Designing a nanobody against a WYL domain-containing protein from Chloroflexota

Target sequence: MNLLKRLFGGAANSEAASQDSDALIYYVKGNKCGAITRVRIDRRNDLSRDDDDNFFVRKVVVDSKCYGQVEIELCFDPQYNEISREIRGGVFVTRQDWEAQEAEKRQP

Starting nanobody, numbered sequentially rather than by an antibody scheme: EVQLAESGGGLVEPGGSLRLSCAASGRSISDYIMGWGRQAPGKQRELVATIDPGGITEYVDSVKGRFTISRDNAKNTVYLQMNSLKPEDTAVYYCNATFISDDGWERSSWGQGTQVTVSS

Folding the sequences together gives this model.
């Protein structure tokens, strides 16, 4: 379950509901240096529509630490529920993993 | 591309049982890690159980001993036997198929979901 927990730890619906209704938030950890990047996807502006009225987005995520690249593709139904995710060069991680990284950066 | 269709959900009394099915199409699930997740109202979707291509299963603690995941690759189908159901098990249950290719892509897909309601 460790791999599947990493793949599903960044399910994108809760942060948008709390503070930014148009945002789908994912966290990706790059394989090159392990840097975790917060990825904001705007439901209105970042998604393309396919022939089945589903939405998709492709992104190359470049971390600011070592400039490693993580390729992602996400697909959503017309109600913005995630129906698929694809990733290369990294893994999806949780908000808690990202928060731990940010807290470590603040340590003296 | 794999397509997943869940069935078998419904209303059941506490202590009851249900068997969920996930019919896959488009691709054979033989090399996939298959799983079930659930999403209760107001909560994030959580994984419940997984089964890998070799038949190795894992469960979250809250369902261990009550739920059993199984796969029938010949029928391209995955099952979740749910026993001793509690009101806390009420959720939409989603099938998951995850494939990891040799070229480094990891792909994960969810089905449409089937509602399970446990109430007296």
């Amino acid at each position: 379950m460790n791999l599947l927990k990493r793949l599903f730890g960044g399910a994108a619906n809760s942060e948008a509901a709390s503070q930014d209704s148009d945002a789908l938030i994912y966290y990706v950890k790059g394989n090159k240096c392990g840097a975790i990047t917060r990825v904001r996807i705007d439901r209105r502006n970042d998604l393309s529509r396919d022939d089945d009225d589903n939405f998709f987005v492709r992104k190359v995520v470049v971390d600011s630490k070592c400039y490693g690249q993580v390729e992602i593709e996400l697909c959503f139904d017309p109600q913005y529920n995630e129906i698929s995710r694809e990733i290369r060069g990294g893994v999806f991680v949780t908000r808690q993993d990202w928060e731990a990284q940010e807290a470590e950066k603040r340590q003296p | 591309e794999v397509q997943l269709a869940e069935s078998g959900g419904g209303l059941v009394e506490p202590g009851g049982s249900l068997r969920l099915s996930c019919a896959a199409s488009g691709r054979s699930i033989s090399d996939y890690i298959m799983g079930w997740g659930r999403q209760a109202p107001g909560k994030q979707r959580e994984l419940v159980a997984t089964i890998d291509p070799g038949g190795i299963t894992e469960y979250v603690d809250s369902v261990k001993g009550r739920f059993t995941i199984s796969r029938d690759n010949a029928k391209n189908t995955v099952y979740l036997q749910m026993n001793s159901l509690k009101p806390e098990d009420t959720a939409v249950y989603y099938c998951n198929a995850t494939f990891i290719s040799d070229d480094g892509w990891e792909r994960s897909s969810w089905g449409q979901g089937t509602q399970v309601t446990v109430s007296s």

All structures and effects described here are computed predictions, plausible but untested by experiment.

1. What does Y59W in the nanobody's CDR2 do? Prediction: Stability is essentially unchanged, and the starting design remains the current lead. Y59 only grazes target M1, and tryptophan finds no lasting contact.

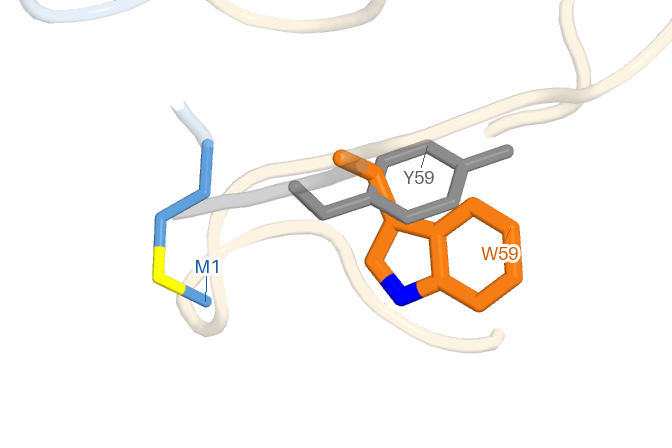
Y59W near target M1, with the old side chain gray, the new one orange and the target blue. These views use one predicted model apiece and draw its polar contacts as dashes; some don't hold up in repeat predictions, and the text doesn't count them.

2. How does I33L in CDR1 fare? Prediction: It makes little difference and is not kept. Isoleucine rests against target L3, whereas leucine just brushes target L4. Binder D103 gains a backbone hydrogen bond to target R88, with no evident net benefit.

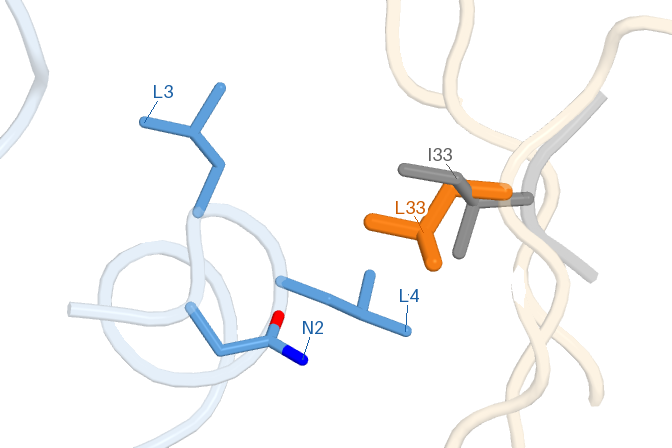
I33L with target N2, L3 and L4.

3. What about I33T in CDR1 together with T50S in CDR2? Prediction: The pair stabilizes the complex and gives a new lead. Position 33 shifts from target L3 to L4, while position 50 keeps target L4 and releases M1. Binder N96 moves from target F8 to L4, and binder R45 and T98 pick up target F8 and L3, respectively. Smaller side chains may let the target's helix settle better, though this round cannot divide the credit.

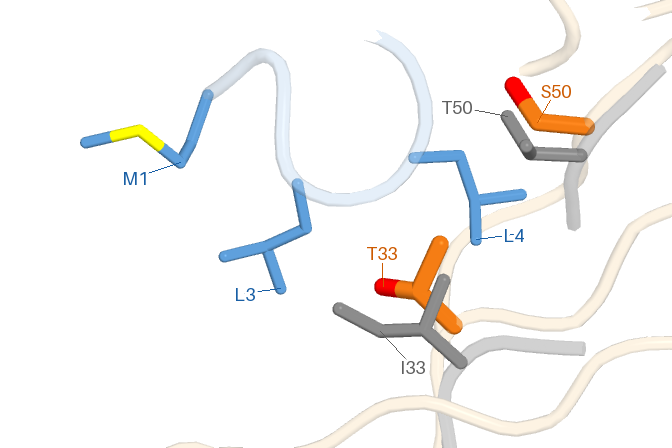
I33T and T50S with target M1, L3 and L4.

4. What follows from G104D and S108F in CDR3? Prediction: They destabilize the complex and are dropped. Position 104 stays at the fringe of target I87 and R88. Like serine, F108 touches target L7 and hydrogen-bonds to the R85 backbone, and it also leans on R85. Either its bulk or the loss of glycine's flexibility could be responsible.

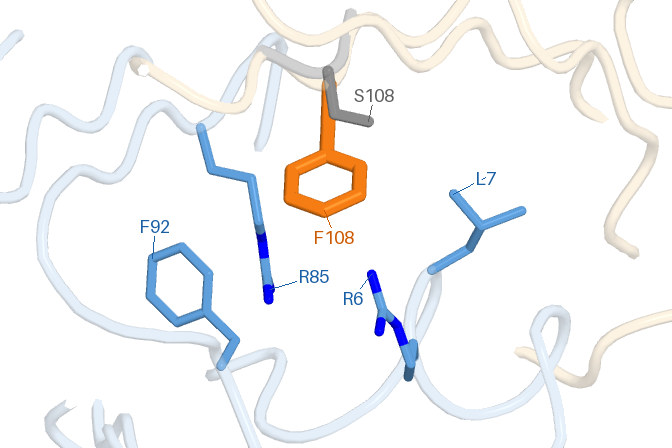
S108F with target R6, L7, R85 and F92.

5. How do G35D in CDR1 and S109G in CDR3 compare with the current lead? Prediction: The complex is destabilized, so neither is kept. G35 skims target L4, while aspartate forms a salt bridge with target R6 and touches L7. Position 109 stays marginal to target I83 and S84. Binder T33, N96 and T98 lose their contacts with target L3 or L4, suggesting that the bridge comes at the cost of helix packing.

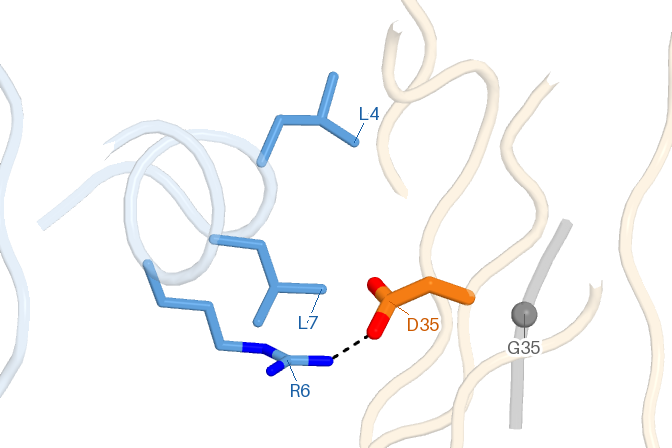
G35D with target L4, R6 and L7.

6. What is the effect of T98A in CDR3? Prediction: It stabilizes the complex and joins the current lead. Threonine touches only target L3, but alanine meets both L3 and L4. A small nonpolar side chain probably suits these leucines, even though binder S50 and E106 lose packing against target L4 and I87, respectively.

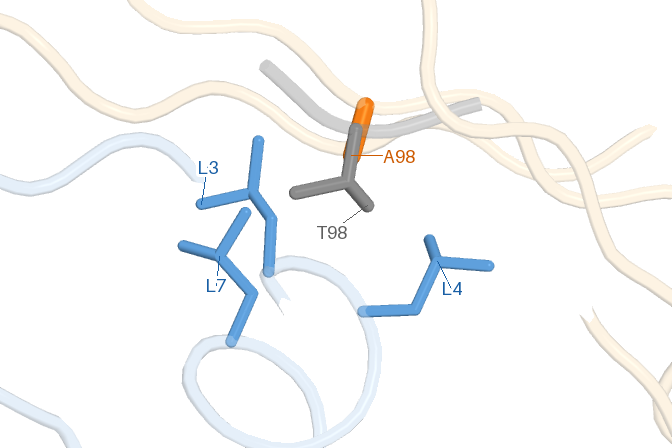
T98A with target L3, L4 and L7.

7. What if T33I restores the original CDR1 residue? Prediction: The reversal destabilizes the complex, and threonine stays. Isoleucine reaches target N2 and L3 as well as L4, so touching more residues need not mean a better fit.

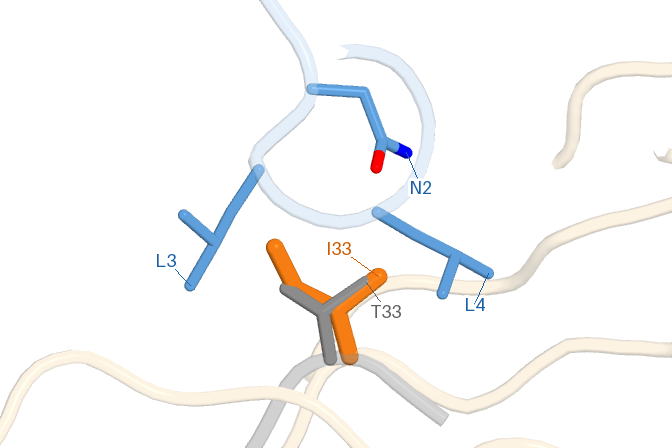
T33I with target N2, L3 and L4.

8. What does S108K do in CDR3? Prediction: It strongly destabilizes the complex and is discarded. Lysine keeps the backbone hydrogen bond to target R85 and extends from target L7 to L4 and F8. Binder W110 leaves target F8 for E82 and R85. A long, charged side chain probably disturbs this hydrophobic patch.

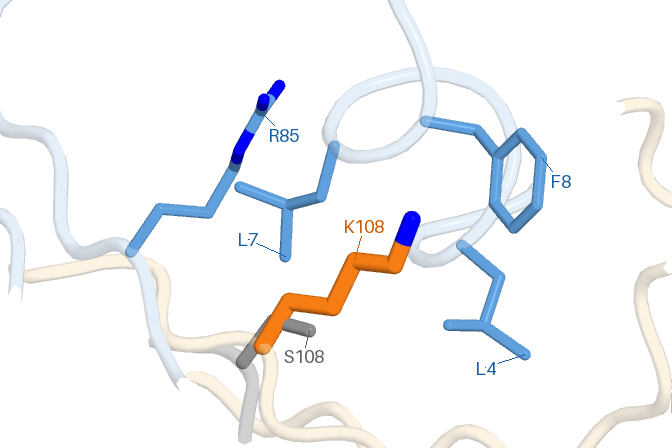
S108K with target L4, L7, F8 and R85.

9. How does the CDR3 pair G104L and W105E fare? Prediction: The complex is greatly destabilized, and the current lead stands. There, G104 grazes target I87 and R88, while W105 lies across target E71, I72 and E86 through R88. The variant cannot be placed reliably, so repulsion from the target's glutamates is only a possible explanation.

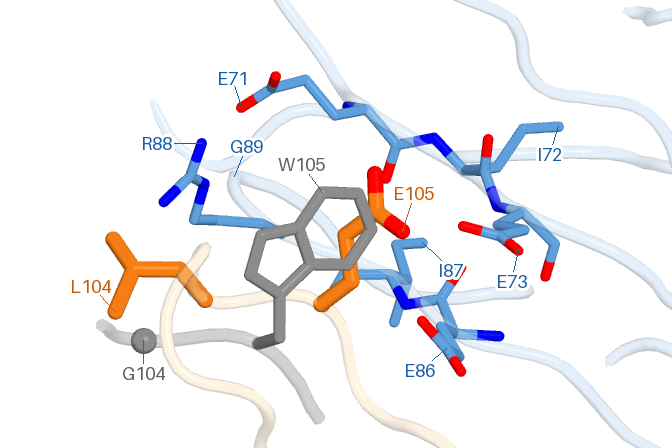
G104L and W105E laid onto the earlier pose, with target E71, E73, E86, I87 and R88.

10. What about E106P with R107L, also in CDR3? Prediction: Together they sharply destabilize the complex and are set aside. E106 touches target L3, forms a salt bridge with R6 and pairs with the I87 backbone, while binder R107 bridges to target E86. The variant has no dependable pose. Both charges disappear, and proline cannot donate a backbone hydrogen bond, any of which could matter.

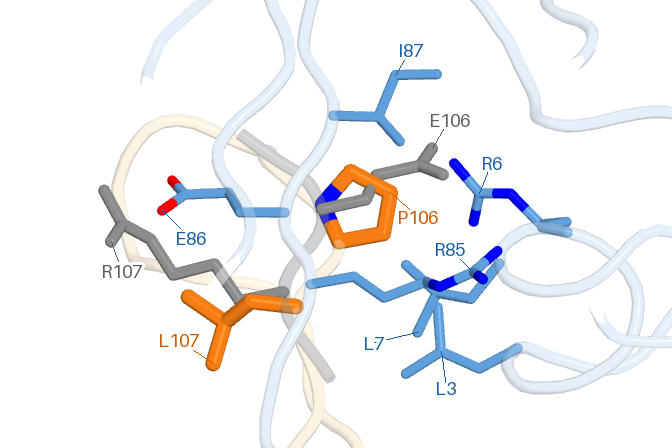
E106P and R107L with target L3, R6, E86 and I87.

11. What happens with G35L in CDR1? Prediction: It destabilizes the complex, so glycine remains. Leucine presses on target L4, which glycine hardly reaches, but binder L47 and N96 lose that residue as binder S50 gains it. Taken with round 5, this suggests that a side chain here displaces the helix.

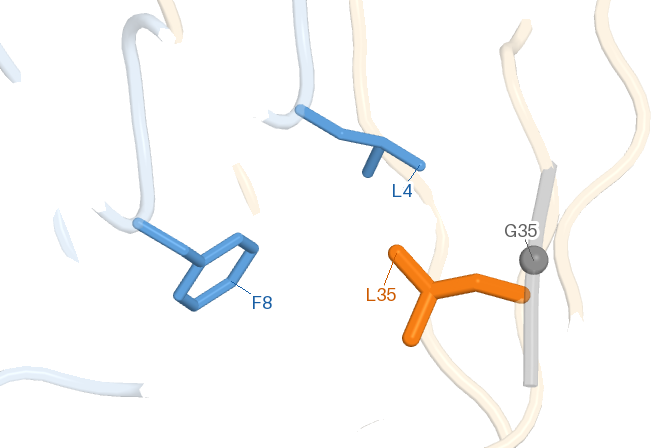
G35L with target L4 and F8.

12. What does R107D in CDR3 do? Prediction: This replacement severely destabilizes the complex and is dropped. Arginine lies against target E86 and forms a salt bridge with it. Aspartate would plausibly repel that glutamate, although the variant's placement is too uncertain to show its contacts.

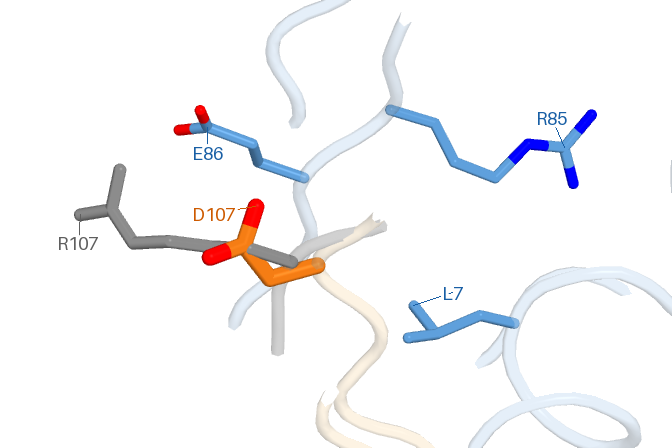
R107D laid onto the earlier pose, with target L7, R85 and E86.

13. How does S109I in CDR3 compare? Prediction: Stability stays about level, and serine is retained. Isoleucine adds target I83 to the existing contact with S84, to no clear advantage.

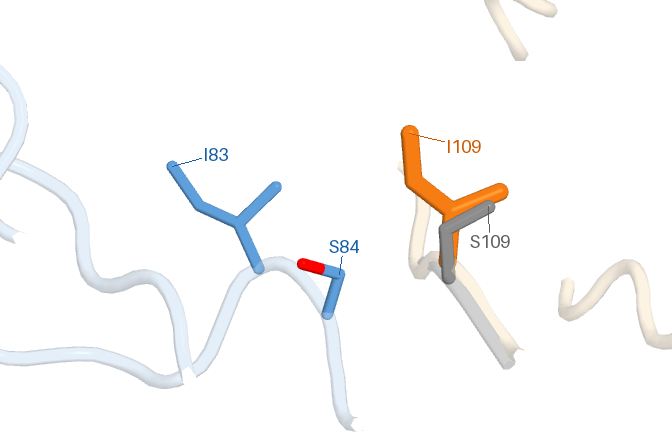
S109I with target I83 and S84.

14. What comes of W105R in CDR3? Prediction: The complex is stabilized, and this variant becomes the current lead. Arginine gives up tryptophan's packing against target I72 and I87 but forms salt bridges with E71 and E86. Binder R107 also gains a bridge to target E73. Matching this acidic cluster appears to outweigh the nearby positive charge of target R88.

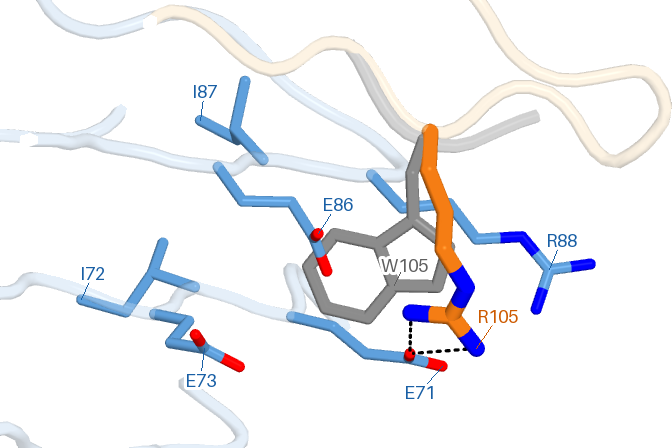
W105R with target E71, E73, E86 and R88.

15. What about R107Y in the same loop? Prediction: It strongly destabilizes the complex, and arginine stays. Tyrosine rests on target S84 and E86, but the salt bridges to E73 and E86 are gone. Every variant lacking R107 fares much worse, which points to a need for its positive charge.

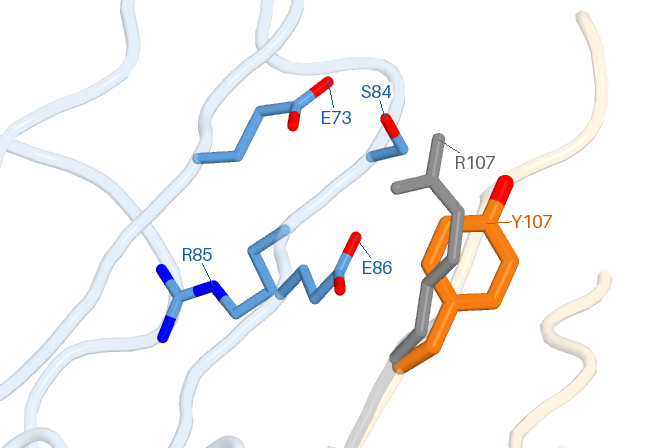
R107Y with target E73, S84, R85 and E86.

16. How does T33I in CDR1 fare with R105 in place? Prediction: Again it destabilizes the complex and is not kept. Isoleucine adds target L3 to threonine's contact with L4, and binder S108 shifts from target F8 to L7. These contacts do not clearly explain the loss.

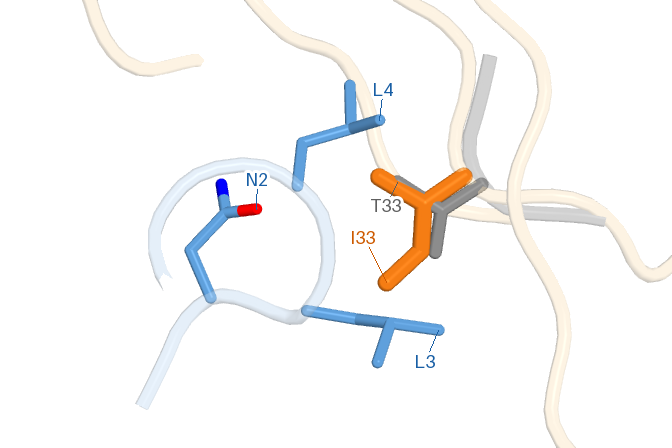
T33I with target N2, L3 and L4.

17. What do I100L and E106I do in CDR3? Prediction: They greatly destabilize the complex, leaving the current lead unchanged. Both original residues touch target L3, and E106 also meets target L7, bridges to R6 and pairs with the I87 backbone. No trustworthy arrangement emerges for the variant. Losing the glutamate is a plausible cause, but no round changes it alone.

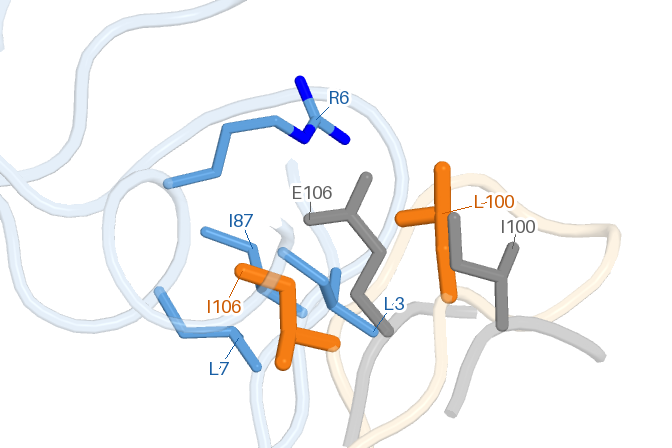
I100L and E106I laid onto the earlier pose, with target L3, R6, L7 and I87.

The best design carries I33T, T50S, T98A and W105R. It is predicted to form a far more stable complex than the starting nanobody, with moderate confidence in the modelled interface.

Final sequence: EVQLAESGGGLVEPGGSLRLSCAASGRSISDYTMGWGRQAPGKQRELVASIDPGGITEYVDSVKGRFTISRDNAKNTVYLQMNSLKPEDTAVYYCNAAFISDDGRERSSWGQGTQVTVSS

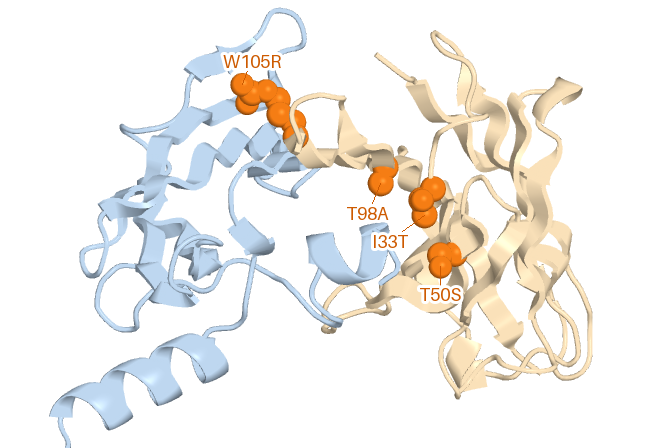
The final complex, with the target pale blue, the binder pale orange and the changed side chains as orange spheres.

What does this target want from a binder? Opposite its helix, where target L3, L4, L7 and F8 form a hydrophobic surface, the predictions favor small binder residues: T33, G35, A98 and S108. S50 fits this pattern but is never tested alone. Framework L47 and W110 supply larger hydrophobic side chains against target F8.

Along the target's strands, binder E106, S108 and W110 pair backbone to backbone with target I87, R85 and I83. The predictions favor arginines at 105 and 107 facing target E71, E73 and E86, and probably glutamate at 106 facing target R6. They disfavor added bulk at 33, 35 and 108, and removal of the positive charge at 107.